The target is an endonuclease from Reichenbachiella sp. 5M10: MTLGYRILARNYRYKRAEIDMIVSTEDLLLFVEVKYRKSERYGHPEAFVSPNQQSLILSAAAHYLEETRWPKAIRFDVFSVNAENKITHFEDAFH

The starting design is a minibinder of 91 residues: QKEIVIDPNTPKEYVKLIIIVIYTMIADKIEDLKKAEEEEEEEEGEEKEEIEEKIKELQELAEKLKKLMDSGDKSFEKVMEIFKEFVKIIQ

Computed backbone of the complex, before any changes:
């Protein structure tokens, strides 16, 4: 059994909210936000996603879960891209 | 709250996720540019043509990523090369 990522949705929209990606593994559903930063400085997860945006993402995720009835774990992740074109993956960035 | 830096040692399973992330970034930028093009009335033609040129370049990059994803090619180097070109276009 090979661990892999499956794309379930891109640019999932619910009301005024948008989730950049919804991806799953066998046991985990990932709600993913992608951020491009011009600053060379990395920061805390809250510096990438504002409280207001987090609230919107949570509401859209709740709607997705209600529609699909996903029975396993979920997580909210952030991918950050800095000025040096480095990609950083923040697992469990907020909840 | 775990931080993972993406580098050449990135496992191949992660490369597929990275392709998806970059593809989504490109698609989002194309959408933003299309909205900007629609909100710009018939202003100076050079500005509109610059937007259209960027959209075309970004669409070509998105197609390259789609081909990598469809073929199962998980080369970190190829993916990052496409990503660097994306950054050059949007600067």
């Amino acid at each position: 059994m090979t661990l892999g990522y499956r794309i379930l949705a891109r640019n999932y929209r619910y009301k005024r909210a948008e989730i950049d990606m919804i991806v799953s593994t066998e046991d985990l559903l990932l709600f993913v936000e992608v951020k491009y930063r011009k600053s060379e400085r990395y920061g805390h997860p809250e510096a990438f996603v504002s409280p207001n945006q987090q609230s919107l993402i949570l509401s859209a995720a709740a709607h997705y879960l209600e529609e699909t009835r996903w029975p396993k774990a979920i997580r909210f992740d952030v991918f950050s891209v800095n000025a040096e074109n480095k990609i950083t993956h923040f697992e469990d960035a907020f909840h | 709250q775990k931080e993972i830096v993406i580098d050449p040692n990135t496992p191949k399973e992660y490369v597929k996720l990275i392709i998806i992330v970059i593809y989504t970034m490109i698609a989002d930028k194309i959408e933003d540019l299309k909205k900007a093009e629609e909100e710009e009335e018939e202003e100076e033609g050079e500005e509109k043509e610059e937007i259209e040129e960027k959209i075309k370049e970004l669409q070509e990059l998105a197609e390259k990523l789609k081909k990598l994803m469809d073929s199962g090619d998980k080369s970190f180097e190829k993916v990052m090369e496409i990503f660097k070109e994306f950054v050059k276009i949007i600067q």

The site is built mainly from the target's β-strands. It offers a hydrophobic surface that includes Ile7, Met21, Val34, Phe79, Val81 and Ile87, a polar group formed by Arg10, Asn11 and Asp20, and an open strand edge from Ile87 to Glu91. The binder pairs its first strand with that edge, lays its first helix over the hydrophobic surface, and brings its third helix against target Val81, Asn85 and Ile87. All structures and effects on binding described here are computed predictions, not measurements.

## Trial 1: Position 83

The replacement p.Phe83Leu, in the binder's third helix, ranks higher than the starting design. Leucine meets the same target residues as phenylalanine: Val81, Asn85 and Ile87. The smaller side chain may fit them more comfortably while keeping the contact hydrophobic. Elsewhere, binder Tyr14 moves its hydrogen bond from target Glu91 to His89, and binder Met80 reaches target Asn85. Leu83 is carried forward.

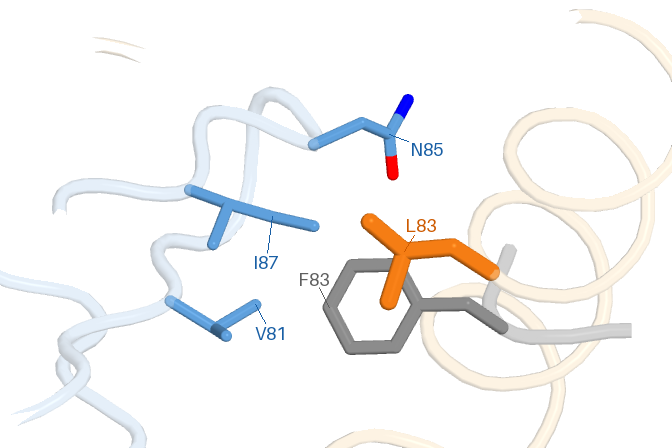
The replacement p.Phe83Leu beside target Val81, Asn85 and Ile87, with the old side chain in gray, the new one in orange and target residues in blue. These views use one predicted model apiece and draw its polar contacts as dashes; only those that persist from model to model count as bonds in the text.

## Trial 2: Position 29

With p.Lys29Glu, in the first helix, the ranking is essentially unchanged. Neither side chain makes a lasting contact with the target, which probably explains why reversing the charge matters so little. Lys29 stays.

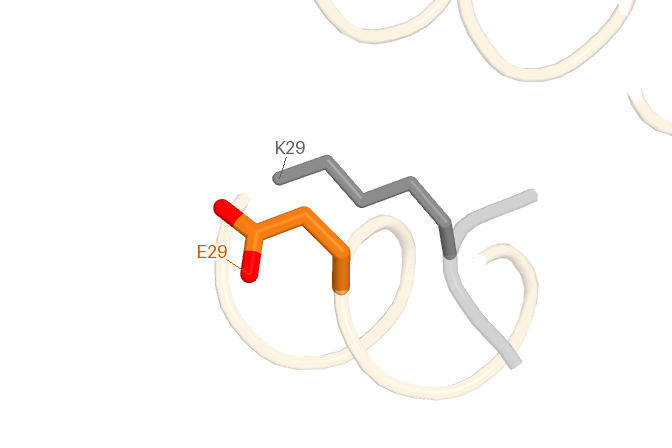
The replacement p.Lys29Glu, with no target residue near enough to be shown.

## Trial 3: Position 1

A design carrying p.Gln1Leu ranks lower than the best design so far. At the binder's amino terminus, glutamine forms a hydrogen bond to the backbone of target Ala93. Leucine touches target His44, Pro45 and Ala93, but its side chain cannot form that bond, and the new contacts appear to be poor compensation. Gln1 is retained.

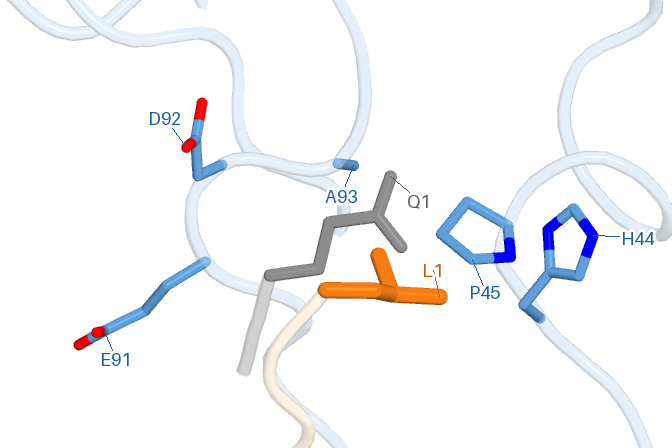
The replacement p.Gln1Leu near target His44, Pro45 and Ala93.

## Trial 4: Positions 6 and 24

Together, p.Ile6Ala and p.Thr24Tyr rank higher. In the first helix, Thr24 rests against target Arg10 and Met21. The longer tyrosine lies against target Asp20, Met21 and Val34 and forms hydrogen bonds to Asn11 and Asp20. An aromatic ring tipped with a hydroxyl is well matched to this boundary between hydrophobic and polar surface.

In the loop after the binder's first strand, Ala6 gives up the packing and backbone hydrogen bonding that isoleucine has with target Ile87. The strand also changes register, so that binder Lys2 pairs with target His89 instead of Glu91. The tyrosine is a plausible source of the gain, but the two effects cannot be separated. Both replacements are kept.

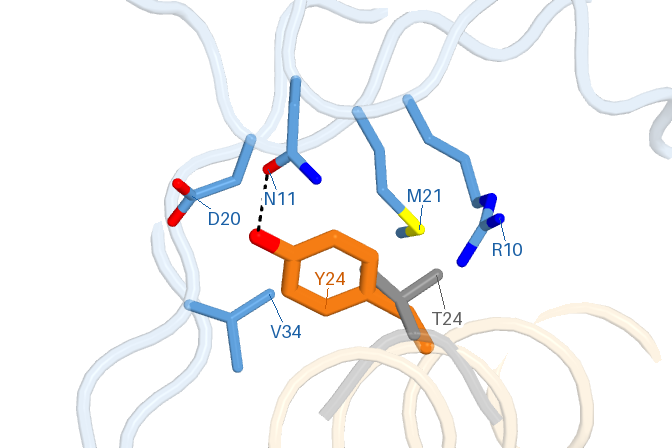
The replacement p.Thr24Tyr among target Arg10, Asn11, Asp20, Met21 and Val34.

## Trial 5: Positions 14 and 90

The pair p.Tyr14Phe and p.Ile90Thr ranks far lower. In the best design so far, Tyr14 of the first helix both touches target His89 and hydrogen-bonds to it, while Ile90 of the third helix meets target Tyr36. The variant cannot be placed reliably on the target, so its contacts are unknown. Removing the tyrosine hydroxyl, making position 90 more polar, or both could be responsible. Neither change is adopted.

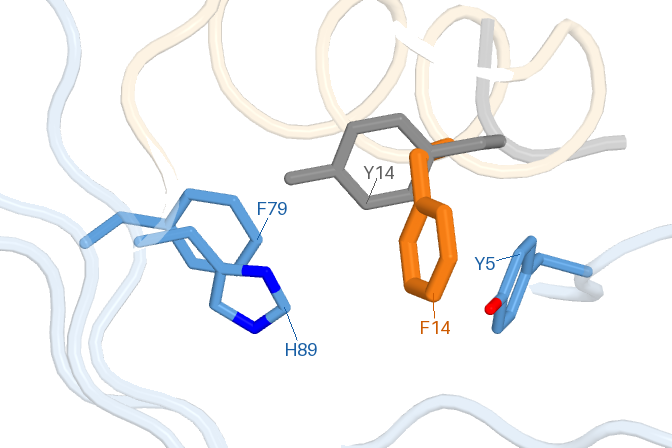
The replacement p.Tyr14Phe with target Tyr5, Phe79 and His89.

## Trial 6: Position 17

On its own, p.Leu17Val ranks far lower. Leu17 extends from the first helix into a hydrophobic cluster of target Tyr5, Leu30 and Phe79. No dependable binding arrangement emerges for valine. It is shorter and, being β-branched, less suited to a helix, so it may fail to fill this space. Leu17 remains.

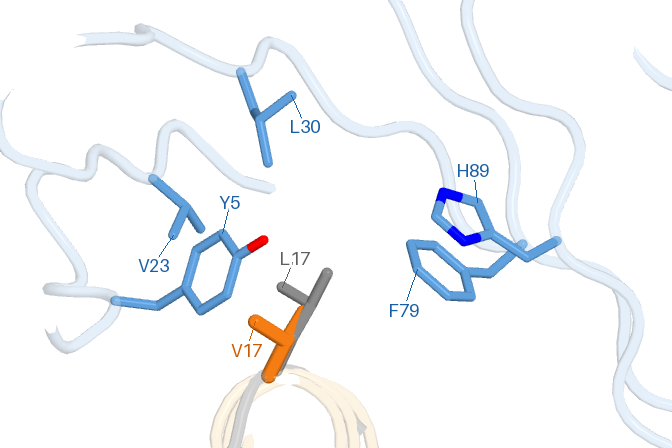
The p.Leu17Val variant laid onto the earlier design's pose, near target Tyr5, Val23, Leu30, Phe79 and His89.

## Trial 7: Positions 4, 17 and 87

Combining p.Ile4His, p.Leu17Trp and p.Val87Leu gives a design that ranks lower. In the binder's strand, Ile4 contacts target Phe79, Ile87 and His89 and pairs with the backbone of Ile87. Histidine instead pairs with His89 and forms a hydrogen bond to Glu91. Binder Trp17 keeps the leucine's partners and adds target Val23, Val32 and His89, while binder residue 87 leaves target Ala83 and Asn85 for Tyr36.

The binder as a whole shifts, possibly to accommodate the bulky indole. No single replacement can be blamed, but wider contact at one position evidently does not guarantee a higher ranking. All three are set aside.

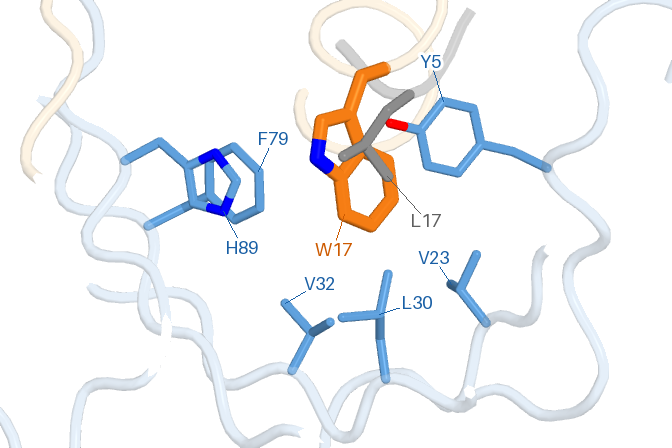
The replacement p.Leu17Trp among target Tyr5, Val23, Leu30, Val32, Phe79 and His89.

## Trial 8: Positions 4 and 14

The design with p.Ile4Met and p.Tyr14His ranks about level with the best design so far. Met4 touches target His89 and Glu91, and its backbone pairs with His89 rather than Ile87 as the strand returns to its starting register. His14 preserves both the contact and the hydrogen bond with target His89, suggesting that another polar ring can stand in for tyrosine. Neither replacement is carried forward.

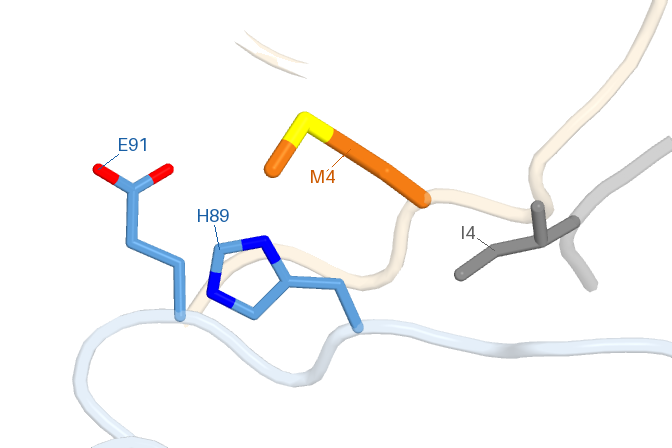
The replacement p.Ile4Met beside target His89 and Glu91, with the old binder laid onto the new pose.

## Trial 9: Position 14

Made alone, p.Tyr14Phe ranks far lower. The ring still lies against target His89, but without the hydroxyl it loses the hydrogen bond. The binder's strand changes register too, although a similar change is tolerated in trial 8, which makes the missing bond the likelier cause. This replacement could by itself account for the large drop in trial 5, leaving the effect of p.Ile90Thr unknown. Tyr14 stays.

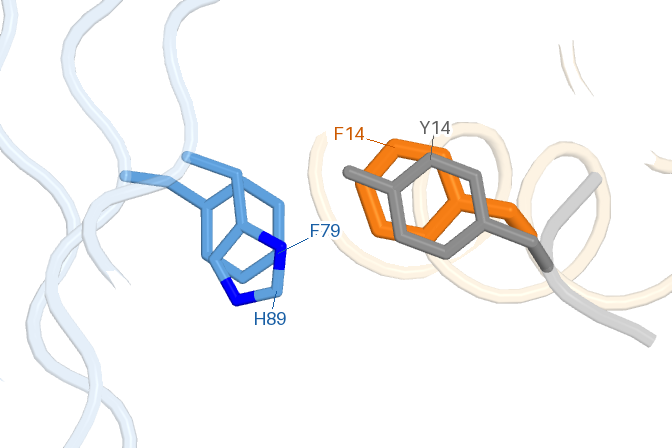
The replacement p.Tyr14Phe beside target Phe79 and His89.

## Trial 10: Positions 3 and 14

When p.Glu3Lys accompanies p.Tyr14Trp, the design ranks far lower. Binder Glu3 has a salt bridge with target Lys86, whereas Lys3 lies against target Thr88 and Phe90 in the alternative register. Trp14 touches target His89 without hydrogen-bonding to it, just as phenylalanine does. This fits a need for a well-placed polar group at position 14, although the charge reversal may contribute. Both replacements are dropped.

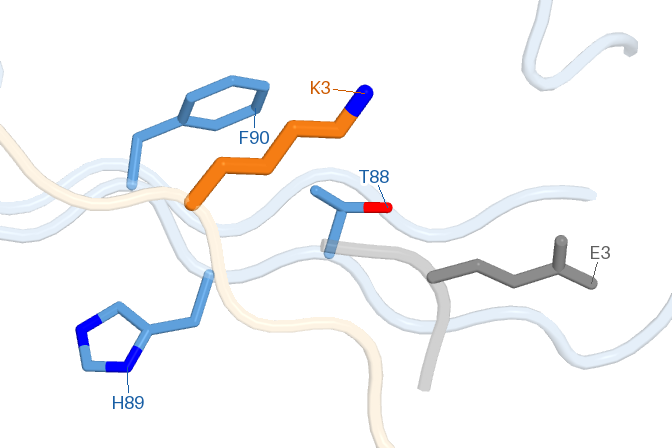
The replacement p.Glu3Lys near target Thr88, His89 and Phe90, with the old binder laid onto the new pose.

## Trial 11: Positions 13, 84 and 87

The combination of p.Glu13Asn, p.Lys84Asn and p.Val87Ile ranks lower. In the first helix, Glu13 rests against target Thr2, while Asn13 only grazes target Leu3, Gly4 and Tyr5. In the third helix, shortening Lys84 leaves little contact with target Asn85, and residue 87 exchanges target Ala83 for Val81 while keeping Asn85. Looser packing by the two asparagines may explain the decline, but the effects are confounded. None is kept.

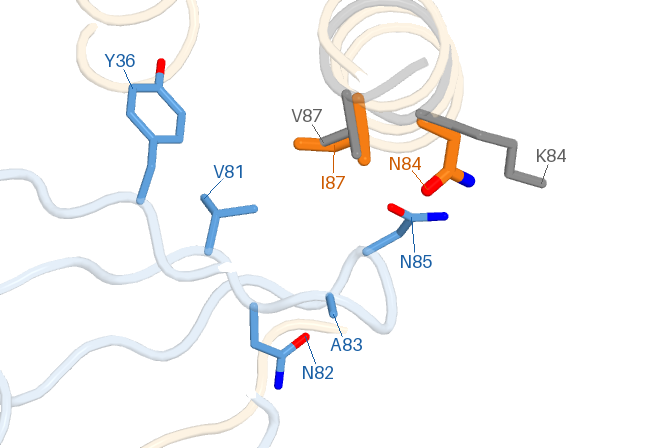
The replacements p.Val87Ile and p.Lys84Asn near target Tyr36, Val81, Ala83 and Asn85.

## Trial 12: Position 84

By itself, p.Lys84Asn also ranks lower. Here asparagine forms a hydrogen bond to target Asn85 in place of the lysine's packing. Nearby, binder Val87 loses contact with target Ala83, and binder Gln91 loses its hydrogen bond to that residue's backbone. The new bond, which has to compete with water, may be worth less than what is given up. Lys84 is retained.

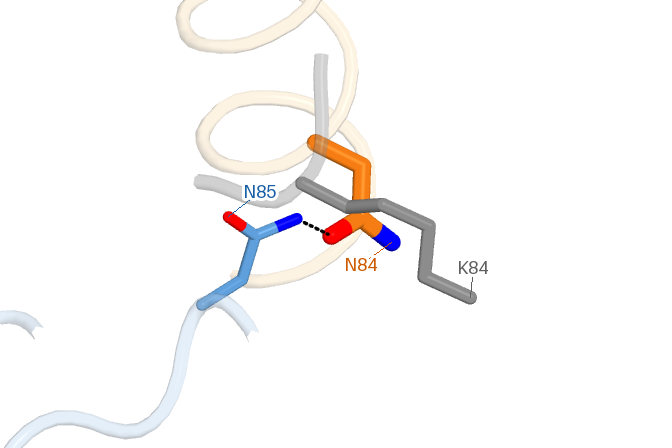
The replacement p.Lys84Asn beside target Asn85.

## Trial 13: Positions 3, 87 and 90

With p.Glu3Gln, p.Val87Met and p.Ile90Val, the design ranks higher. Gln3 gives up the salt bridge to target Lys86 and lies against target Phe90. The strand resumes its starting register, with binder Lys2 and Ile4 paired to target Glu91 and His89 respectively.

In the third helix, Met87 reaches target Tyr36, Val81 and Asn85, where valine meets Ala83 and Asn85. Its long, flexible side chain may cover this partly hydrophobic patch better. The smaller Val90 preserves the contact with target Tyr36. The gain belongs to the set as a whole, and all three are carried forward.

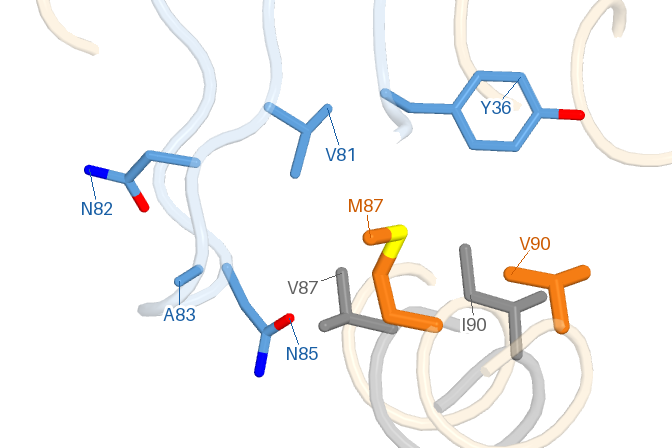
The replacements p.Val87Met and p.Ile90Val near target Tyr36, Val81, Ala83 and Asn85.

## Trial 14: Positions 3, 21 and 24

A variant bearing p.Gln3Phe, p.Val21Thr and p.Tyr24His ranks far lower. In the best design so far, Gln3 meets target Phe90, Val21 sits against target Val34 and Phe79, and Tyr24 hydrogen-bonds to target Asn11 and Asp20. The variant's placement is too uncertain for new contacts to be read. Threonine would bring a hydroxyl onto hydrophobic surface, and histidine may be too short to reproduce the tyrosine's bonds, but an effect of Phe3 cannot be excluded. The set is discarded.

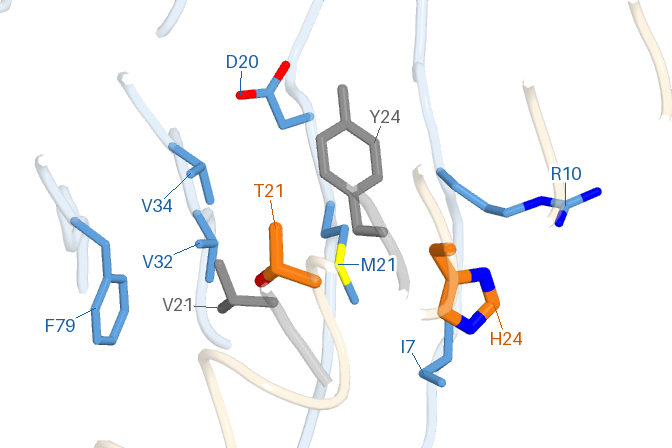
The replacements p.Tyr24His and p.Val21Thr with target Arg10, Asp20, Met21, Val34 and Phe79.

## Trial 15: Position 29 again

Repeated in the present background, p.Lys29Glu leaves the ranking about where it is. Lysine only brushes target Tyr36, whereas glutamate now forms a salt bridge with target Arg37. Ion pairs at the rim of an interface often yield little because both charges are already well hydrated, and that may be the case here. Lys29 again stays.

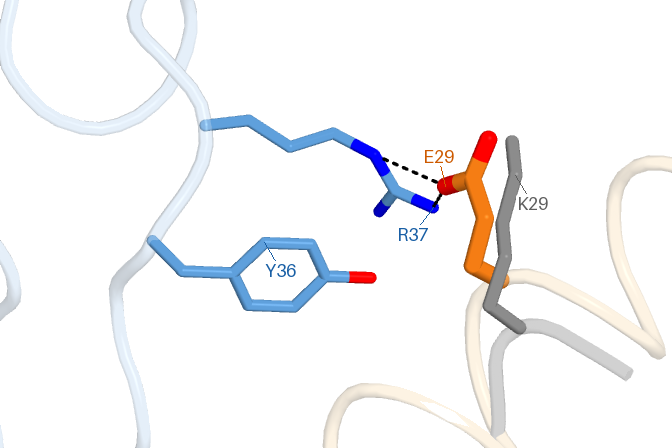
The replacement p.Lys29Glu beside target Tyr36 and Arg37.

## Trial 16: Position 3

The single replacement p.Gln3Ile ranks higher. Both side chains contact target Phe90, but isoleucine offers the ring a hydrophobic partner, and its β-branching favors a strand conformation. Either property could help. Binder Ile4, Ala6 and Tyr14 gain contacts with target His89, Ile87 and Glu91 respectively, while some others lapse, including that of binder Leu83 with target Ile87. Ile3 is kept.

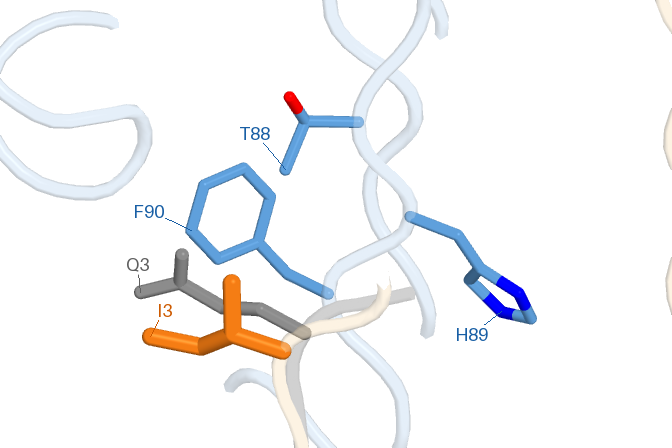
The replacement p.Gln3Ile beside target Thr88, His89 and Phe90.

## The resulting design

The best design overall is that of trial 16: QKIIVADPNTPKEYVKLIIIVIYYMIADKIEDLKKAEEEEEEEEGEEKEEIEEKIKELQELAEKLKKLMDSGDKSFEKVMEILKEFMKIVQ

It differs from the start by p.Glu3Ile (by way of glutamine), p.Ile6Ala, p.Thr24Tyr, p.Phe83Leu, p.Val87Met and p.Ile90Val. It ranks far higher than the starting design, and its interface is predicted with confidence.

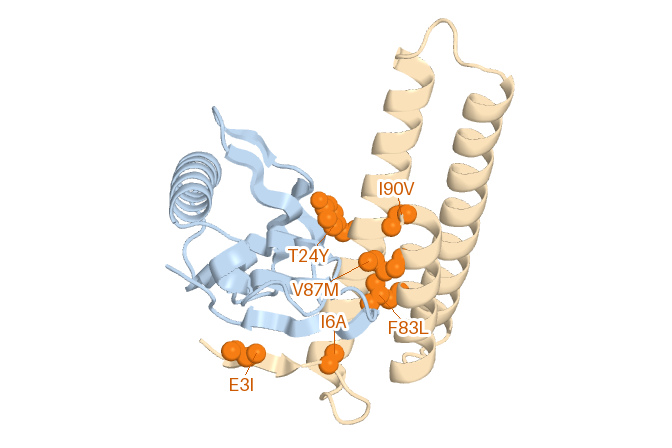
The whole final complex, with the target in pale blue, the binder in pale orange and the side chains that differ from the start as orange spheres.

## What this target wants from a binder

The predictions favor a strand paired with the target's open edge, with binder residues 2, 4 and 6 bonded through the backbone to target Glu91, His89 and Ile87. At position 3, facing target Phe90, isoleucine is preferred to glutamine.

Along the first helix, they favor leucine at 17 against target Tyr5, Leu30 and Phe79, with binder Ile20, Val21 and Met25 continuing the hydrophobic face. Polar rings flank this contact. Position 14 appears to need one that hydrogen-bonds to target His89 or Glu91, and tyrosine at 24 covers target Met21 and Val34 while bonding to Asn11 and Asp20. In the third helix, near target Val81 and Asn85, the favored residues are leucine at 83, lysine at 84 and methionine at 87. The support for Tyr24 and Met87 comes only from combined replacements.

The predictions argue most clearly against removing the hydroxyl of binder Tyr14 or shortening Leu17 to valine, and also against leucine at 1 and asparagine at 84. An added hydrogen bond or salt bridge at the periphery is not in itself enough to improve predicted binding.